The target is a helix-turn-helix DNA binding domain protein.

Target sequence: MSDTARHPSTQHLLDLFEYEHLPEPLQAVSMPFSTLAHALADQLGDGVEMTVGLRKLLESKDAMVRHAVIQRRARGASE

Starting nanobody binder, numbered sequentially along its chain: QVQLQESGGGLVQAGGSLRLSCAASGTIPSINQTGWYRQAPGKEREFVAAILFDWITNYADSVKGRFTISRDNAKNTVYLQMNSLKPEDTAVYYCAVFVIPDTTGLPAIYWGQGTQVTVSS

A model of the two together, with the target as the first chain:
Amino acid sequence: MSDTARHPSTQHLLDLFEYEHLPEPLQAVSMPFSTLAHALADQLGDGVEMTVGLRKLLESKDAMVRHAVIQRRARGASE
Amino acid sequence: QVQLQESGGGLVQAGGSLRLSCAASGTIPSINQTGWYRQAPGKEREFVAAILFDWITNYADSVKGRFTISRDNAKNTVYLQMNSLKPEDTAVYYCAVFVIPDTTGLPAIYWGQGTQVTVSS
């Protein structure tokens, strides 16, 4: 069964992994999280723990993107 | 730097198949991900498929079940097998490699030049 049967709460979370609007260096950090999130949702299916897992993965993605921003500012400042 | 060479595009009748290749060369960081994107005339570029490592895959809804992405690590080449092609699949297809460097480099995206896929009805 394909993606069209996906629970709305799962789809809402997956939409938050969209990365194409970000500056390219941040896209490179964010995209692996999107690929993993979609693959897990497709393969494991919906459920309460899927929602929990995607929220935690989203938090990790956000933290890693913030880390990349901080590193870029530090590198730019030291130039 | 990563250099990409796309191949495999062309003209095909509806219902046919094509296999695109994206060969990567140069200094390739160990953390990298390849995606395929496409852009039809007058439309914004859209995501088609992505592969993380050699087995974690994601597909746009419009191509699920028809397209398969795979990776040959020995050749640093990613493939997009396109089956049951439709006229709406007509576009320039681009591969992109998203990299996180192993050292002090910055995350980046490298884009291929694009390969035309035309599906006639």

All structures and binding outcomes here are computed predictions rather than measurements.

## Design 1

The first design is Asn58Arg/Ile109Val. Binder Asn58, in CDR2, rests against target Thr35 and His38, and binder Ile109, in CDR3, against target Glu24 and Gln27. Is predicted binding up, down or flat?

Result: Up, and this becomes the parent sequence for further swaps. Arg58 keeps the packing and adds hydrogen bonds to target Ser34 and His38, while Val109 retains only Glu24. Arginine's longer reach may explain the gain, but the two swaps cannot be separated.

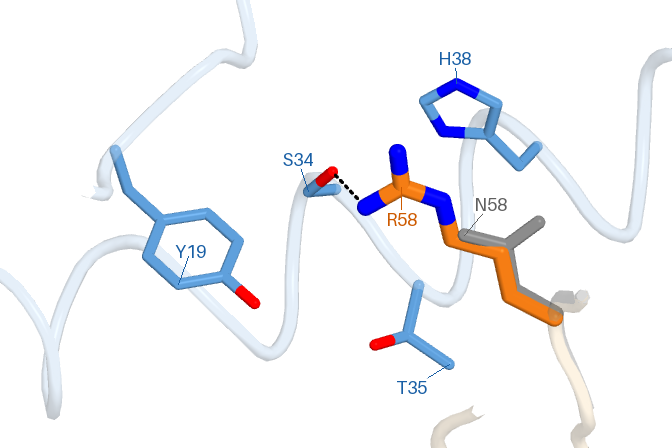
Asn58Arg beside target Tyr19, Ser34, Thr35 and His38, with the old side chain gray, the new one orange and target residues blue. Each close-up shows one of several predicted models, with close polar atoms joined by dashes; the text counts only contacts that most of the models share.

## Design 2

Binder Gln33, in CDR1, touches target Met31 and hydrogen-bonds to Thr35; binder Val109 meets target Glu24. Would the Gln33Tyr/Val109Phe variant bind more weakly than the parent sequence, or more strongly?

Result: Far more weakly, by prediction. No reliable bound arrangement emerges. One or both aromatic rings may be too bulky to fit against the target.

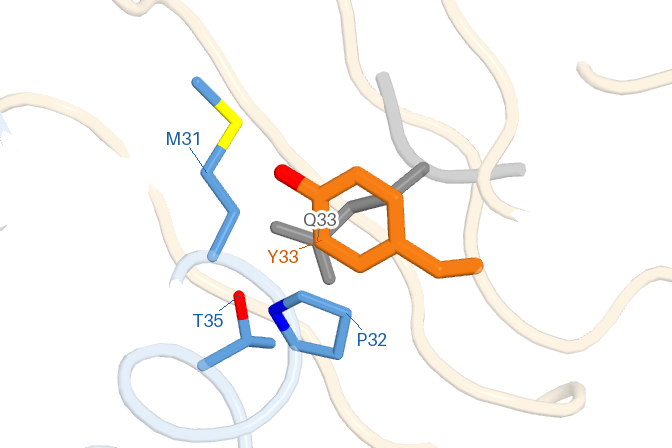
Gln33Tyr with target Met31, Pro32 and Thr35.

## Design 3

Binder Gly35, in CDR1, only grazes target Met31. Does Gly35Leu strengthen binding?

Result: No, predicted binding gets much weaker. Leu35 does press against Met31, but binder Phe98 loses its contact with target Tyr19. A side chain where glycine had none probably crowds the neighboring packing.

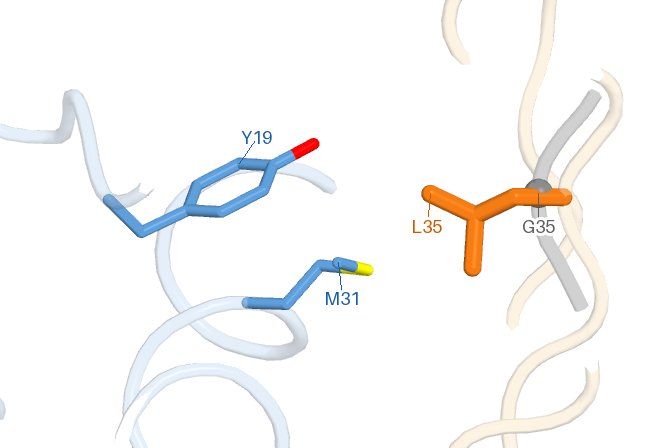
Gly35Leu with target Tyr19 and Met31.

## Design 4

In the binder's CDR3, Thr104 brushes target Arg75, and Leu106 lies against it. Gain, loss or no change from Thr104Ser/Leu106Ser?

Result: A predicted gain, and both swaps join the parent sequence. Ser106 hydrogen-bonds to Arg75, while Ser104 makes no lasting contact. A hydroxyl plausibly suits the charged arginine better than leucine's hydrocarbon does, though either swap could contribute.

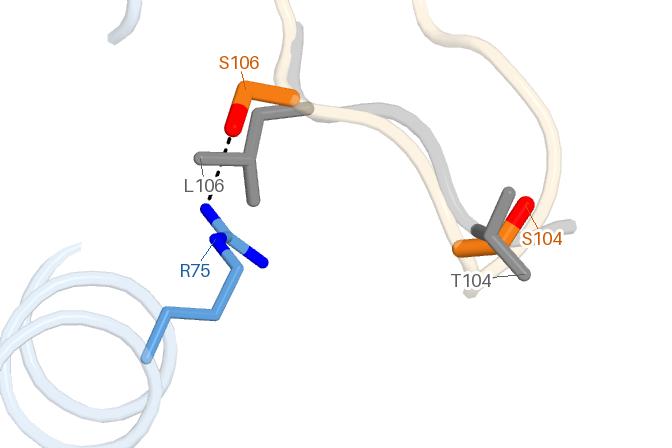
Thr104Ser/Leu106Ser with target Arg75.

## Design 5

Binder Gln33 now packs against and hydrogen-bonds to target Met31 and Thr35, the Met31 bond going to the backbone. Binder Arg58 has a salt bridge to target Glu18, a hydrogen bond to Ser34, and contact with Thr35 and His38. After Gln33Leu/Arg58Leu, is binding up, down or flat?

Result: Sharply down in the prediction, with no convincing placement of the binder. Leucine side chains form neither hydrogen bonds nor salt bridges, so lost polar pairing is a likely cause, although each position's share is unknown.

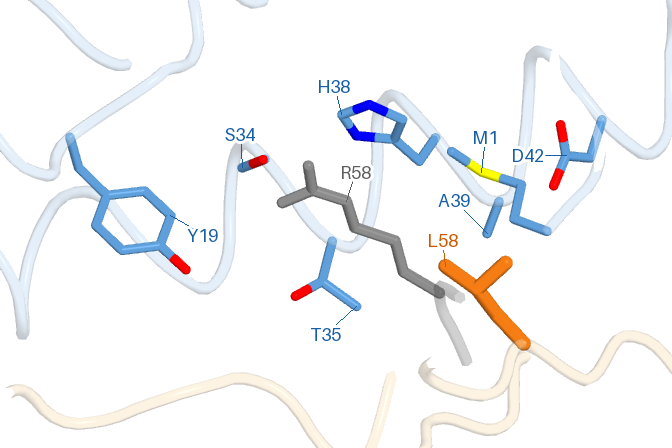
Arg58Leu with nearby target residues, including Ser34, Thr35 and His38.

## Design 6

Arg58Met replaces only the binder arginine that reaches target Glu18, Ser34, Thr35 and His38. Would this variant bind more weakly than the parent sequence, or more strongly?

Result: Probably neither; the predictions are roughly equal, and Arg58 stays. Met58 lies along Ser34, Thr35 and His38 without the salt bridge or hydrogen bond. This suggests that packing by a long, flexible side chain can stand in for those polar links.

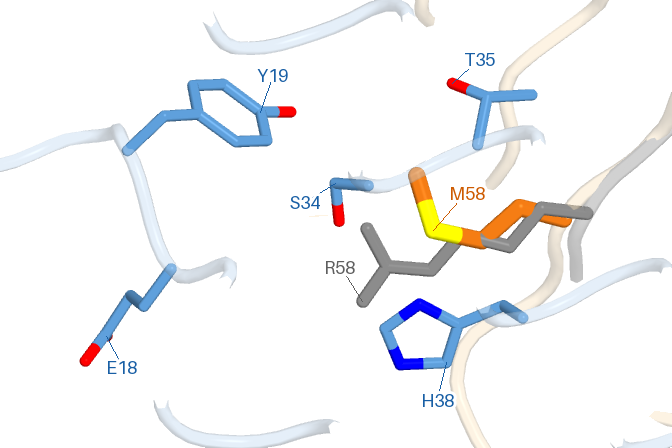
Arg58Met with target Glu18, Tyr19, Ser34, Thr35 and His38.

## Design 7

Binder Leu52, in CDR2, sits against target Pro32 and Thr35. Does Leu52Tyr strengthen binding?

Result: No, computed binding gets far weaker, and the complex has no dependable structure. Leucine probably fits closely against this stretch of helix, leaving little room for a rigid ring with a polar tip.

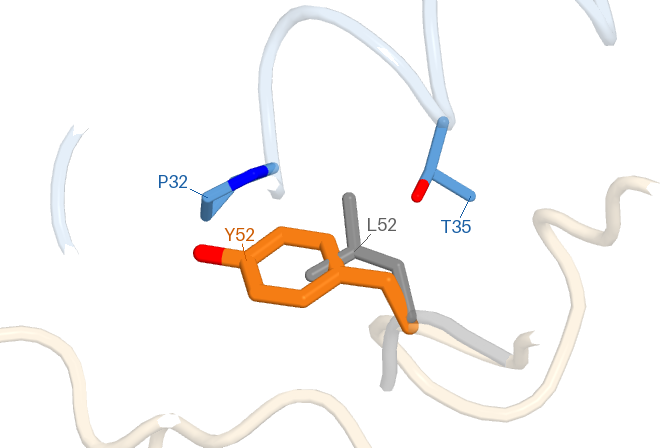
Leu52Tyr laid onto the parent sequence's pose, with target Pro32 and Thr35.

## Design 8

Binder Leu52 covers target Pro32 and Thr35, and binder Val109 touches target Glu24. Gain, loss or no change from Leu52Ser/Val109Arg?

Result: A large predicted loss. The binder cannot be placed with confidence, so nothing supports a salt bridge from Arg109 to Glu24. Serine may give up needed nonpolar packing, arginine may fit poorly, or both.

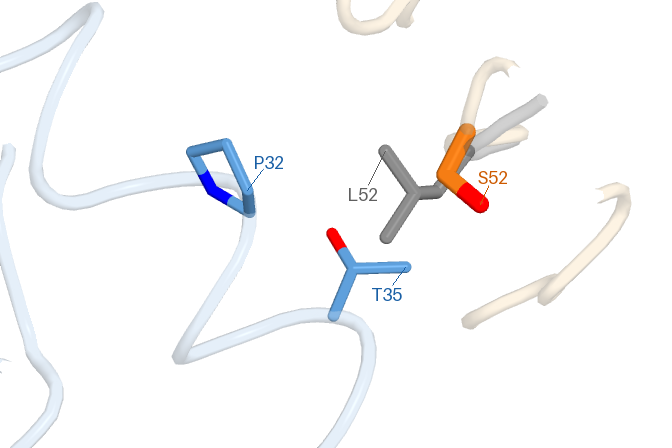
Leu52Ser overlaid on the parent sequence's pose, with target Pro32 and Thr35.

## Design 9

Binder Ile31, in CDR1, has no consistent contact with the target. Up, down or flat: where does binding go after Ile31Phe?

Result: Up, by prediction, and Phe31 enters the parent sequence. It reaches target Pro32, although binder Gln33 loses its hydrogen bond to the backbone of target Met31. Aromatic rings pack well against proline, and this added contact apparently outweighs the loss.

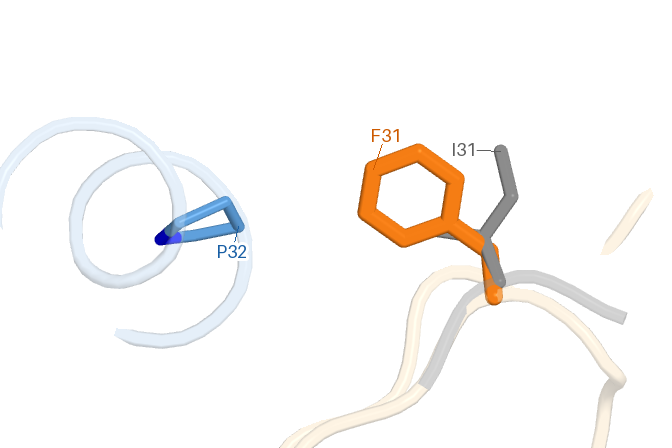
Ile31Phe with target Pro32.

## Design 10

In CDR3, binder Thr103 makes no lasting target contact, and Gly105 has a backbone hydrogen bond with target Arg75. Would Thr103Gly/Gly105Lys bind more weakly than the parent sequence, or more strongly?

Result: Probably neither; computed binding is roughly equal, and the swaps are not kept. Lys105 preserves the backbone bond, which needs no particular side chain. Binder Ser106 loses its own bond to Arg75, suggesting that this link is dispensable here.

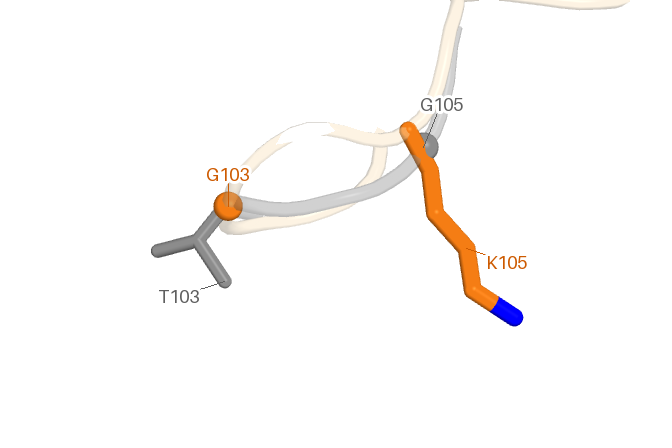
Thr103Gly/Gly105Lys, with no target residue close enough to be drawn.

## Design 11

Binder Leu52 contacts target Pro32 and Thr35, while binder Phe98, in CDR3, nestles among target Tyr19, Gln27, Ala28 and Met31. Does Leu52Trp/Phe98Asp strengthen binding?

Result: No, binding is predicted to be much weaker, with no trustworthy bound structure. Tryptophan may overfill the space at position 52, and aspartate would put a charge into a largely nonpolar patch. Either could be enough.

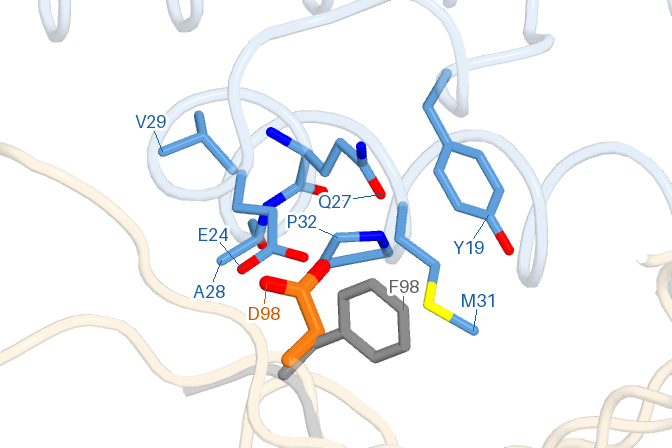
Phe98Asp laid onto the parent sequence's pose, with target residues including Tyr19, Gln27, Ala28 and Met31.

## Design 12

Binder Phe53 neighbors Leu52 in CDR2 but does not steadily touch the target. Gain, loss or no change from Phe53Gly?

Result: No appreciable change is predicted, and the parent sequence stands. Gly53 also lacks a regular partner, so the ring seems to contribute little to the interface.

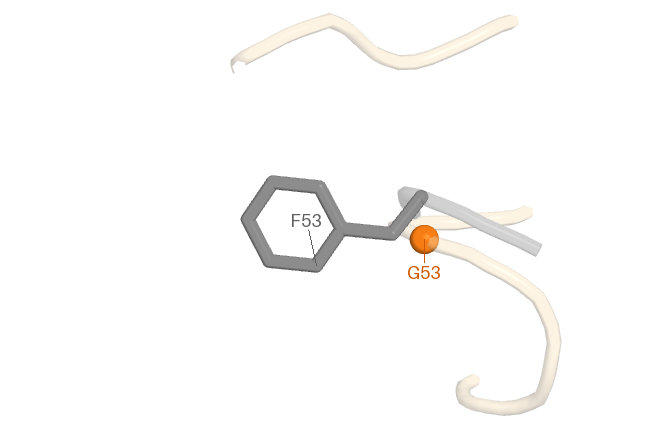
Phe53Gly, with no target residue near enough to show.

## Design 13

Thr103Gly now comes alone, at a binder position with no persistent target contact. Is binding up, down or flat?

Result: Flat in the prediction, so Thr103 remains. Gly103 gains no stable contact either. Together with design 10, this suggests that the loop does not depend on the threonine side chain.

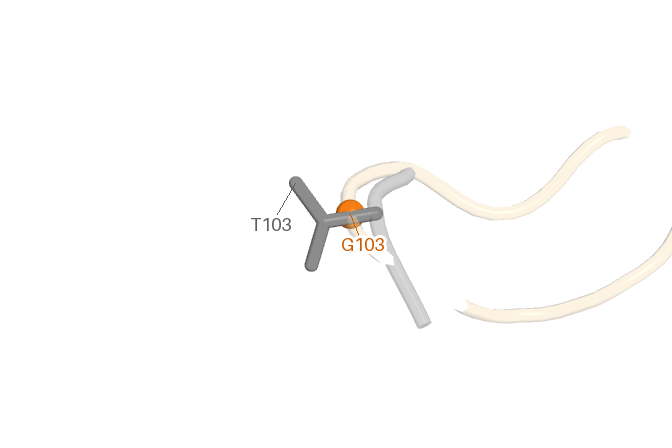
Thr103Gly, with no target residue within drawing range.

## Design 14

Binder Thr57, in CDR2, skims target Thr35 and Ala39, and its neighbor Arg58 engages target Glu18, Ser34, Thr35 and His38. Would Thr57Asn/Arg58Ile bind more weakly than the parent sequence, or more strongly?

Result: Far more weakly, most likely; the prediction finds no settled complex. Since methionine is tolerated at position 58, lost charge alone is a poor explanation. The shorter, branched isoleucine may fit badly, or Asn57 may disturb the loop.

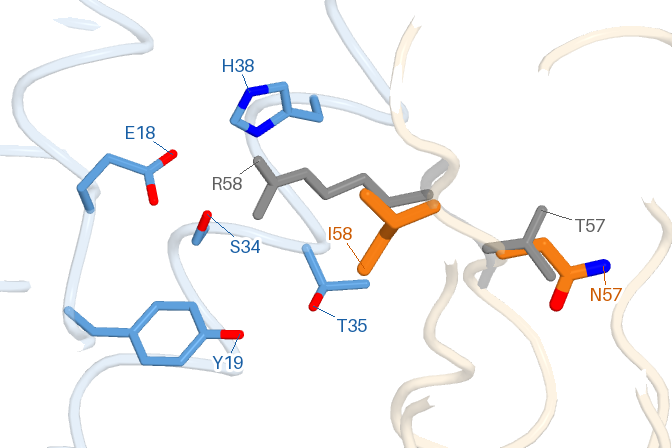
Thr57Asn/Arg58Ile overlaid on the parent sequence's pose, with target Glu18, Tyr19, Ser34, Thr35 and His38.

## Design 15

Binder Gln33 lies against target Met31 and Pro32 and hydrogen-bonds to Thr35. Does Gln33Met strengthen binding?

Result: No, modelled binding gets far weaker. Met33 touches target Pro32, Thr35 and Leu36, without the hydrogen bond. Binder Phe31 also loses target Pro32, and binder Leu52 loses target Thr35. Because methionine is close to glutamine in size, the amide probably matters, holding these loops in register on the helix.

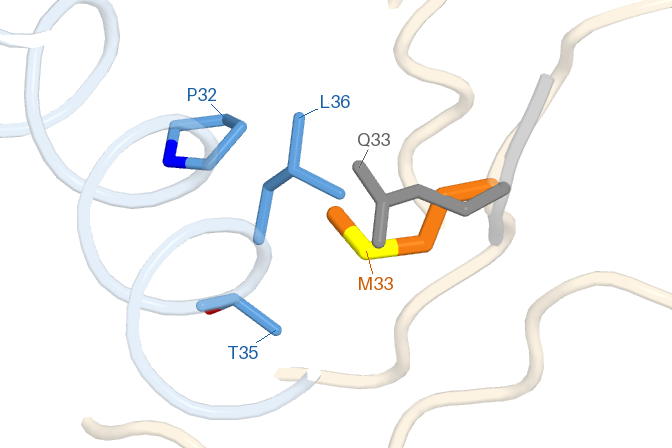
Gln33Met with target Pro32, Thr35 and Leu36, the old binder laid onto the new pose.

## Design 16

Binder Ile100, in CDR3, rests on target Ala28. Gain, loss or no change from Ile100Pro?

Result: A large computed loss. Pro100 hardly reaches Ala28, binder Phe98 leaves target Tyr19, and binder Ser106 loses its bond to target Arg75. Binder Pro101 and Ala108 replace Pro107 against target Pro25, and binder Gln33 gains packing with target Thr35. Proline's constrained backbone probably reshapes the loop, at a cost the new contacts do not repay.

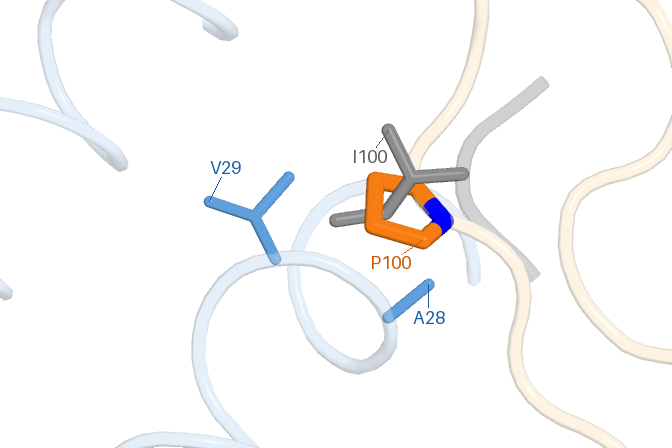
Ile100Pro with target Ala28 and Val29.

## Design 17

Binder Phe98 touches target Tyr19, Gln27, Ala28 and Met31, and binder Gly105 has its backbone bond with target Arg75. After Phe98Trp/Gly105Thr, is binding up, down or flat?

Result: Down, by prediction. Trp98 hydrogen-bonds to Gln27 and keeps the packing except at Tyr19, while Thr105 only brushes Arg75. Binder Tyr37 gains a hydrogen bond to target Glu20. The losses at Tyr19 and Arg75 may outweigh the new bonds, but neither swap can be blamed alone.

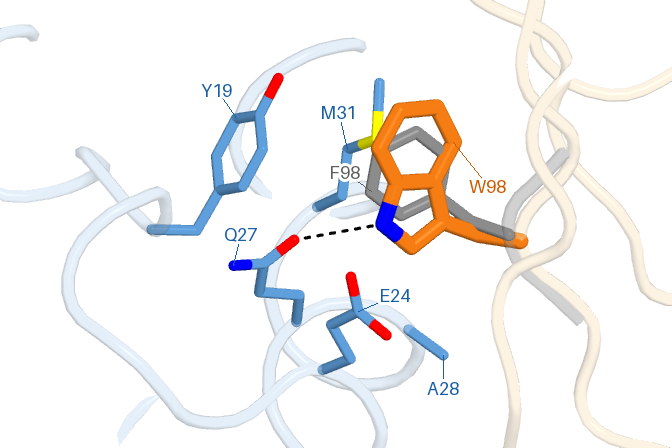
Phe98Trp with target Tyr19, Glu24, Gln27, Ala28 and Met31.

## What the predictions favor

The best overall is design 9, which carries Ile31Phe/Asn58Arg/Thr104Ser/Leu106Ser/Ile109Val and is predicted to bind far better than the starting nanobody, with a confidently modelled interface.

Final sequence: QVQLQESGGGLVQAGGSLRLSCAASGTIPSFNQTGWYRQAPGKEREFVAAILFDWITRYADSVKGRFTISRDNAKNTVYLQMNSLKPEDTAVYYCAVFVIPDTSGSPAVYWGQGTQVTVSS

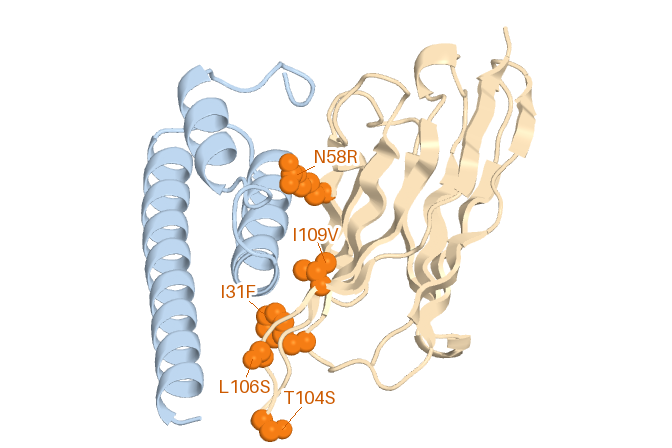
The whole final complex, target pale blue and binder pale orange, with side chains that differ from the start as orange spheres.

The predictions favor a close fit along the target's helical surface from Glu24 to His38. On the binder, that means an aromatic ring at 31 for target Pro32, glutamine's amide at 33 for target Thr35, and a medium nonpolar side chain such as leucine at 52. Position 58 suits a long, flexible arginine or methionine, while Phe98 and Ile100 cover the patch around target Ala28.

Around this core, the favored binder offers target Arg75 hydrogen bonds from Gly105 and Ser106. Its framework residues Tyr37, Arg45, Lys64 and Trp111 make polar contacts with target Tyr19, Glu20, Asp42 and Glu24, respectively, though no swap tests them. Binder side chains 53 and 103 appear to matter little.

The predictions disfavor added bulk at binder positions 35 and 52, loss of the amide at 33, and proline at 100. Branched residues at 58, large ones at 109 and replacements for Phe98 also warrant caution, although that evidence comes only from paired swaps.